# Reshaping a nanobody against a DUF3343 protein

The target is a DUF3343 domain-containing protein from Eubacteriales.

Target sequence: MKTQFITGSITYAIRGRDLLRKHGFKARMEKTPNHLDRVGCGYSIIVEGDADKAEEVLRNARVKILGKIKLN

Starting nanobody, numbered sequentially rather than by an antibody scheme: EVQLVESGGGVVQPGGSLRLSCAASGFTLSDNNNYWYRQAAGIERELIASIPRSGSTHYVKSVKGRFTISRDNSENTMYLQMNSLRAEDTGLYYCATLIYDRERGLWDLHWGQGTLVTVSS

Every structure and binding effect described here is a computed prediction, not a measurement.

## The binder loops around target His35 to Arg38

Consider Tyr35→Met in CDR1 with Leu98→Asn in CDR3. Relative to the starting nanobody, our initial working design, predicted affinity is greatly lowered. Binder Tyr35 rests against target Leu36, and Leu98 against target Arg38. The mutant cannot be placed reliably, so lost packing is only a plausible cause, and both replacements are dropped.

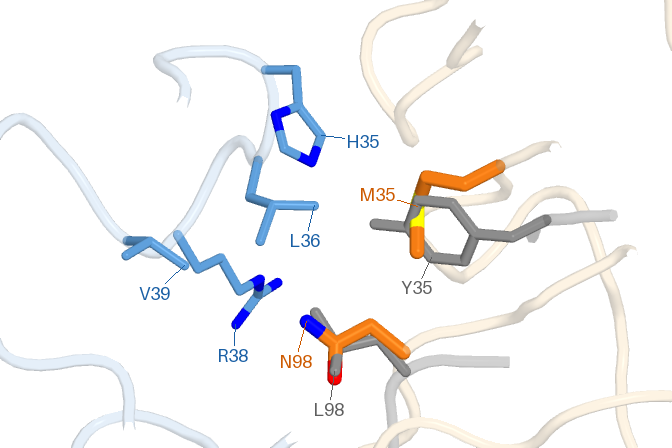
Tyr35→Met and Leu98→Asn, with old side chains in gray, new ones in orange, and target His35, Leu36, Arg38 and Val39 in blue. Throughout, dashed lines are the polar contacts of just the one model drawn; the text follows the consensus of the predictions, so the two can differ.

Within CDR2, His58→Glu hardly alters predicted affinity and is not kept. Histidine lies against target His35, whereas glutamate finds no lasting partner. Binder Tyr35 shifts from target Leu36 to His35, which may compensate.

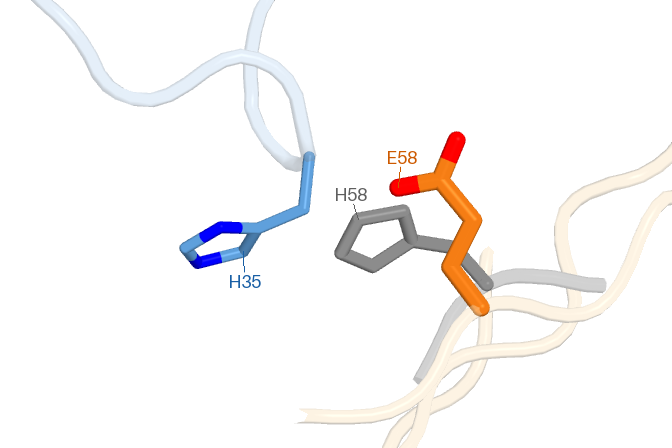
His58→Glu beside target His35.

## Charged contacts of CDR3 and CDR1

The thing to know about Arg104→Gly in CDR3 is that it weakens the predicted interaction. Arginine forms a salt bridge with Glu55 on a target helix, despite the positive target residues Arg59 and Lys68 nearby. Glycine cannot supply that bridge and may loosen the loop, though the mutant's binding geometry is uncertain.

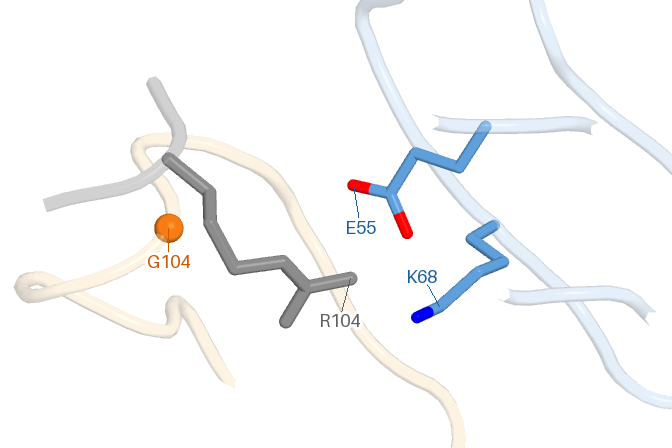
Arg104→Gly with target Glu55 and Lys68.

Consider Asn33→Asp in CDR1. Predicted affinity is raised, and this mutant becomes the working design. Asparagine only grazes target Asp37 and Arg38, while aspartate forms a salt bridge with Arg38. The side chains are nearly the same shape, so the added negative charge is the likely benefit.

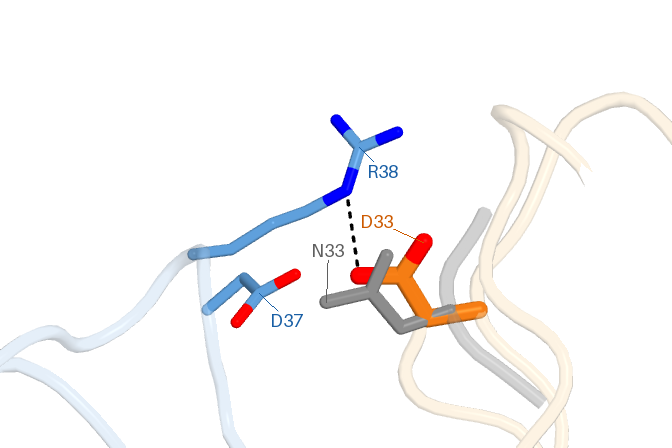
Asn33→Asp with target Asp37 and Arg38.

## The target's strand edge and the His35 region

Within CDR3, Gly105→Trp with Trp107→Gln decreases predicted affinity. Position 105 only brushes target Ile65, even with a large ring. Gln107 keeps the backbone hydrogen bonds to target Leu66 and Lys68 and the contact with Val39, but loses tryptophan's packing against target Arg38. Either replacement could be responsible.

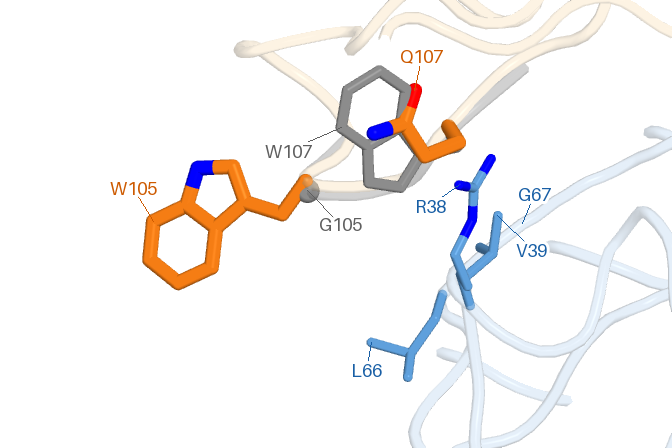
Gly105→Trp and Trp107→Gln with target Arg38, Val39, Leu66 and Gly67.

The thing to know about His58→Glu, now alongside Asp33, is that it weakens the modelled interaction. In this working design, His58 both packs against target His35 and hydrogen-bonds to it. Glutamate does neither, and a new hydrogen bond from binder Tyr37 to that histidine apparently cannot make up the difference.

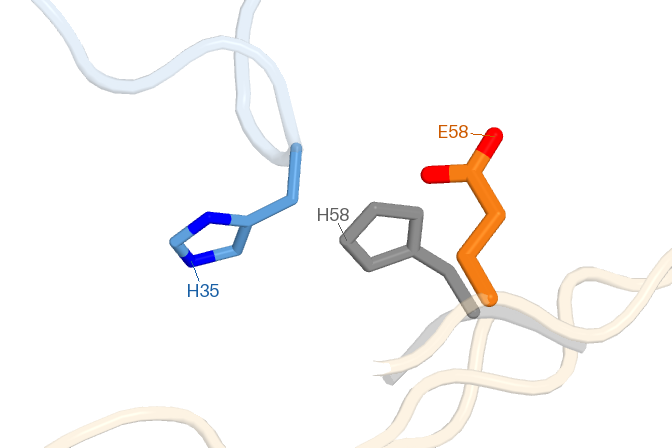
His58→Glu next to target His35.

Consider Asp33→Ser with Tyr35→Leu in CDR1. Relative to the working design, computed affinity is lowered. Serine trades the salt bridge with target Arg38 for a hydrogen bond to the backbone of target Asp37, and leucine scarcely reaches target Leu36. Charge pairing and packing diminish together, so their costs cannot be separated.

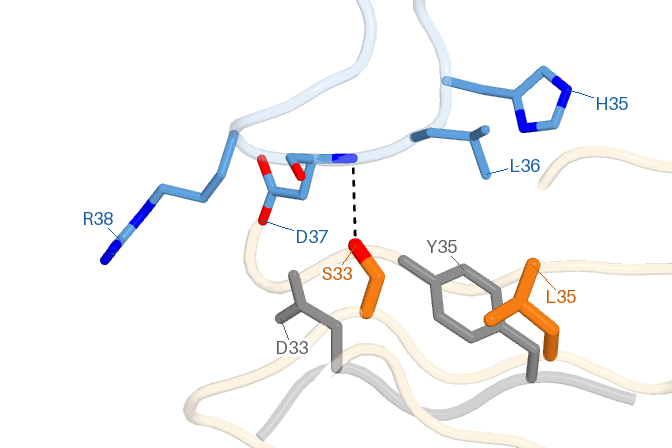
Asp33→Ser and Tyr35→Leu with target His35, Leu36, Asp37 and Arg38.

Within CDR3, Trp107→His with Asp108→Glu increases predicted affinity, and both are carried forward. His107 gives up packing against target Arg38 but retains the contact with Val39 and the backbone bonds. Glu108 lies against target Lys68, which the shorter aspartate hardly meets. Longer reach toward a positive residue may help, although neither replacement is tested alone here.

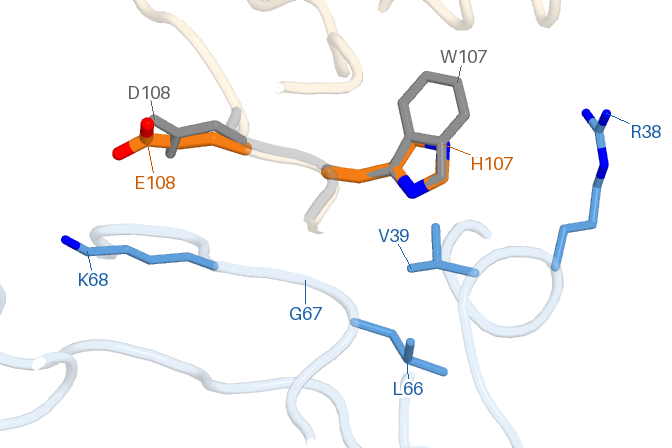
Trp107→His and Asp108→Glu with target Arg38, Val39 and Leu66 to Lys68.

The thing to know about Leu98→Phe with His107→Arg is that it strengthens the predicted interaction, so both join the working design. Leucine touches target Val39, whereas the larger phenylalanine settles against target Ile6 and Ile69, nonpolar strand residues that suit its ring. Arg107 keeps the backbone bonds but leaves target Val39 and sits near the like charge of Arg38. The contacts suggest Phe98 as the source of the gain without establishing it.

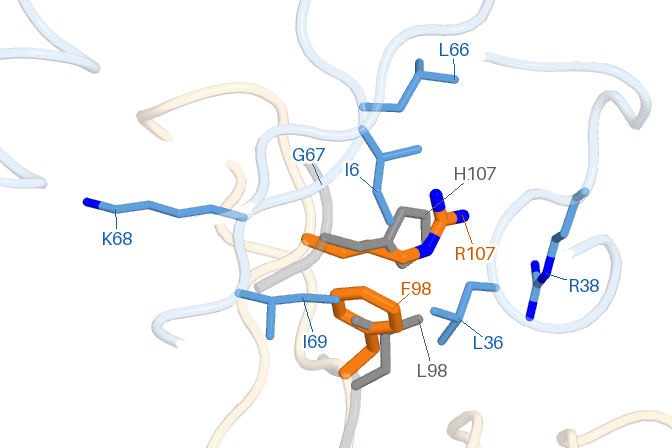
Leu98→Phe and His107→Arg with target Ile6, Arg38, Leu66, Lys68 and Ile69.

Consider His58→Glu in this new background. Predicted affinity is neither clearly raised nor lowered, and histidine stays. Glutamate loses the hydrogen bond to target His35 but this time remains packed against it, which may soften the loss. A replacement's effect can depend on the rest of the binder.

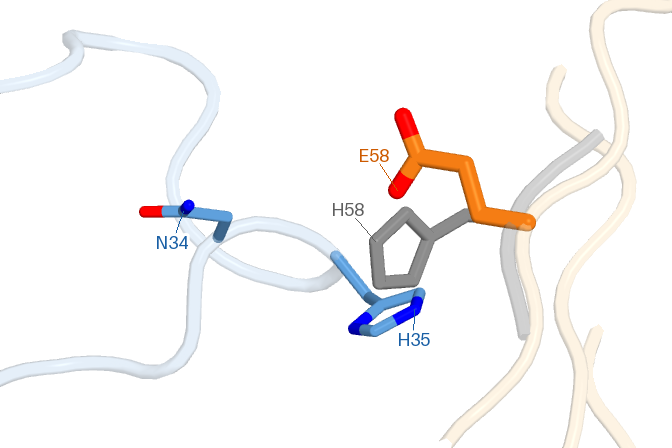
His58→Glu with target Asn34 and His35.

Within the binder, His58→Leu with Phe98→Met decreases computed affinity. Leucine cannot form histidine's hydrogen bond and only skims target His35. Methionine holds on to target Ile69 but not Ile6, and framework Leu47 loses touch with target Leu36. Any of these losses may contribute.

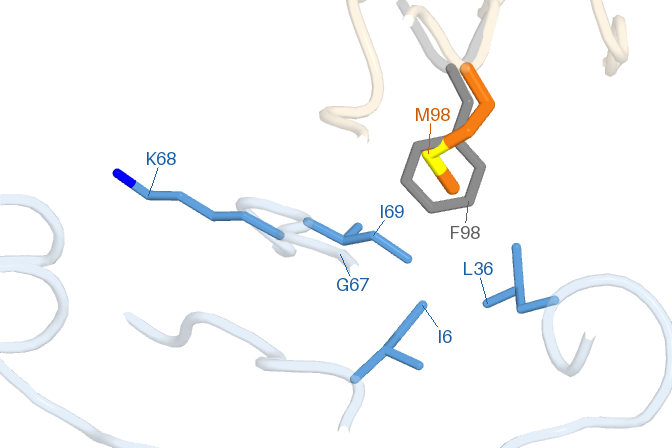
Phe98→Met with target Ile6, Leu36 and Ile69.

## CDR3 along target Lys68 and Ile69

The thing to know about Leu109→Met is that it leaves the predicted interaction much as it was, so leucine remains. Both residues pack against target Ile69 and bond to Lys68 backbone to backbone. Elsewhere, binder Glu108 gains a salt bridge with target Lys68 while Leu47 parts from target Leu36, with no clear net benefit.

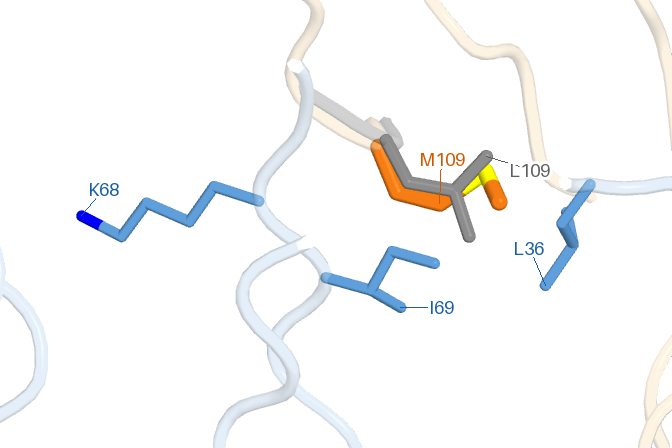
Leu109→Met with target Leu36, Lys68 and Ile69.

Consider Arg107→Gln with Glu108→Gln. Predicted affinity falls below that of the working design. Gln107 removes the like charge near target Arg38, packs against Val39 and preserves the backbone bonds, all of which looks favorable. Gln108, however, nearly loses contact with target Lys68.

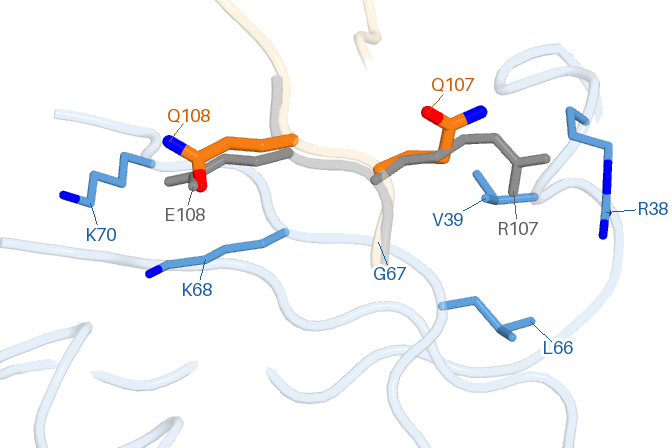
Arg107→Gln and Glu108→Gln with target Arg38, Val39, Leu66 and Lys68.

On its own, Glu108→Gln decreases predicted affinity. Glutamine matches glutamate in length but carries no charge, and again it only grazes target Lys68. This suggests that the negative charge holds the side chain against the lysine, and its removal could account for the previous mutant's result.

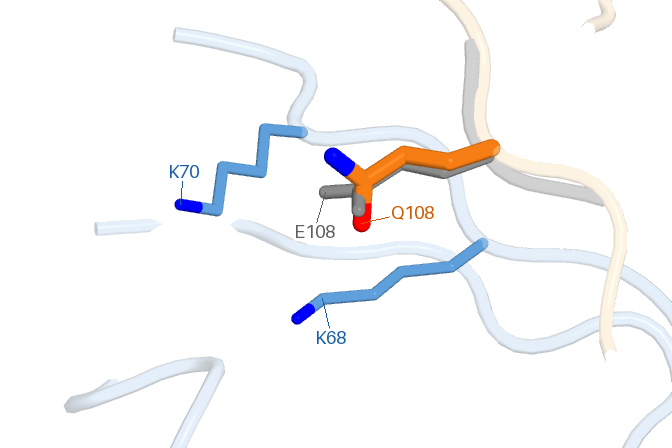
Glu108→Gln with target Lys68 and Lys70.

## CDR2 and CDR3 across the target's helices and strand

The thing to know about Pro52→Lys in CDR2 is that it leaves modelled binding about the same, and it is not adopted. Proline has no consistent target partner, while lysine hydrogen-bonds to the backbone of target His35. The cost of ordering a flexible residue may cancel that gain.

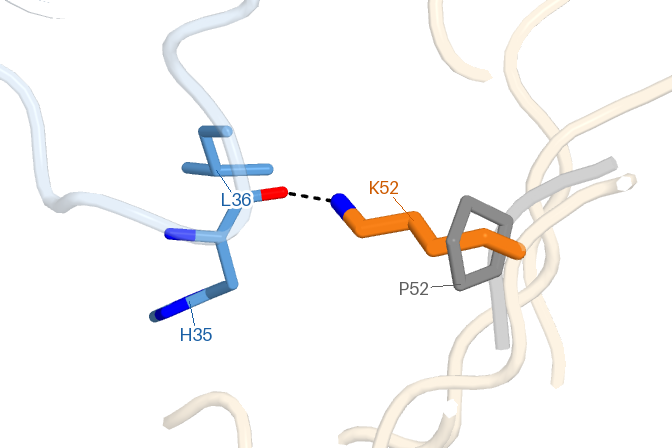
Pro52→Lys with target His35 and Leu36.

Consider Arg104→Leu. Relative to the working design, predicted affinity is sharply lowered. Leucine removes a positive charge near target Arg59 and Lys68, packs against Arg59 and hydrogen-bonds to it through the backbone. Like glycine, though, it cannot form the salt bridge with target Glu55, which appears to outweigh those gains.

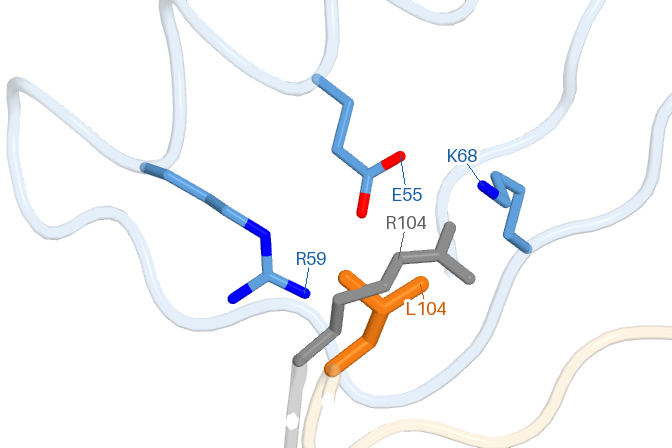
Arg104→Leu with target Glu55, Arg59 and Lys68.

Within the binder, His58→Asn with Glu108→Tyr greatly decreases expected affinity. Asparagine loses histidine's hydrogen bond and close fit to target His35, and the bulky, neutral tyrosine makes little contact with target Lys68. Loosening both regions at once may explain the size of the drop.

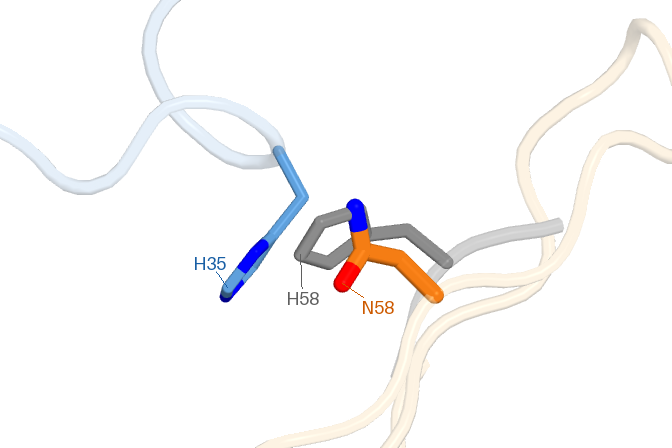
His58→Asn beside target His35.

The thing to know about Ser50→Ala in CDR2 with Leu109→Ile in CDR3 is that it weakens the predicted interaction. Alanine loses serine's light touch on target His35, and binder His58 loses its hydrogen bond there. Isoleucine reproduces leucine's contacts with target Lys68 and Ile69. The visible losses lie in CDR2, but a cost from isoleucine's different branching cannot be excluded.

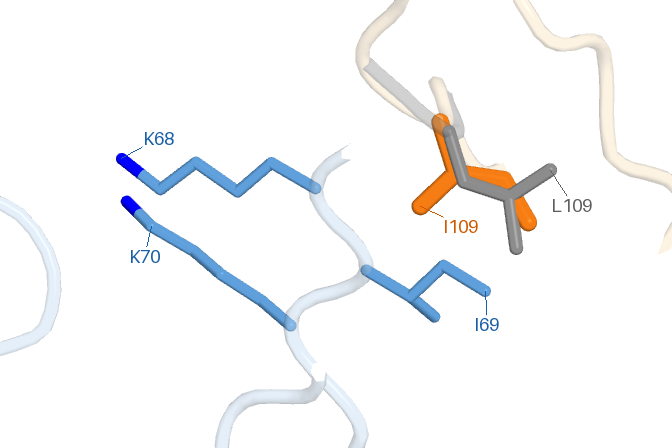
Leu109→Ile with target Lys68, Ile69 and Lys70.

## The whole interface

The best design carries Asn33→Asp, Leu98→Phe, Trp107→Arg (by way of histidine) and Asp108→Glu. It is predicted to bind far better than the starting nanobody, and its interface is modelled with confidence.

Final sequence: EVQLVESGGGVVQPGGSLRLSCAASGFTLSDNDNYWYRQAAGIERELIASIPRSGSTHYVKSVKGRFTISRDNSENTMYLQMNSLRAEDTGLYYCATFIYDRERGLRELHWGQGTLVTVSS

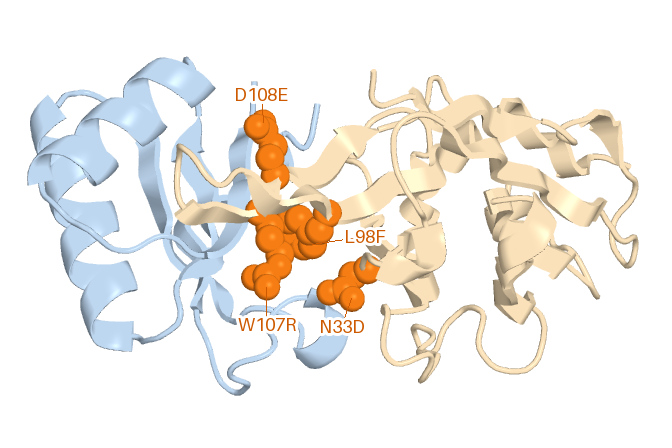
The final complex, with the target in pale blue, the binder in pale orange and side chains that differ from the start as orange spheres.

The predictions favor a binder whose CDR3 runs along the target's strand. Binder positions 107 and 109 supply backbone hydrogen bonds in the target's Leu66 to Lys68 stretch, and framework Trp111 bonds to the backbone of target Lys70. The bonds survive every side chain tried at 107 and 109, and the best side chain for 107 remains unsettled. Nonpolar packing surrounds them: Phe98 on target Ile6 and Ile69, Leu106 on target Ile65, and leucine or methionine at 109 on target Ile69.

They also favor complementary charges: aspartate at 33 for target Arg38, arginine at 104 for target Glu55, and glutamate at 108 for target Lys68, each supported by a single replacement. Framework Glu44 pairs with target Lys2, though its contribution is untested. Binder Tyr35, Leu47 and His58 cover target His35 and Leu36, and no mutant that replaces His58 improves predicted affinity.

The changes to avoid, on these predictions, are removing the charge at binder position 33, 104 or 108 and, less certainly, giving up the aromatic rings at 35 and 98.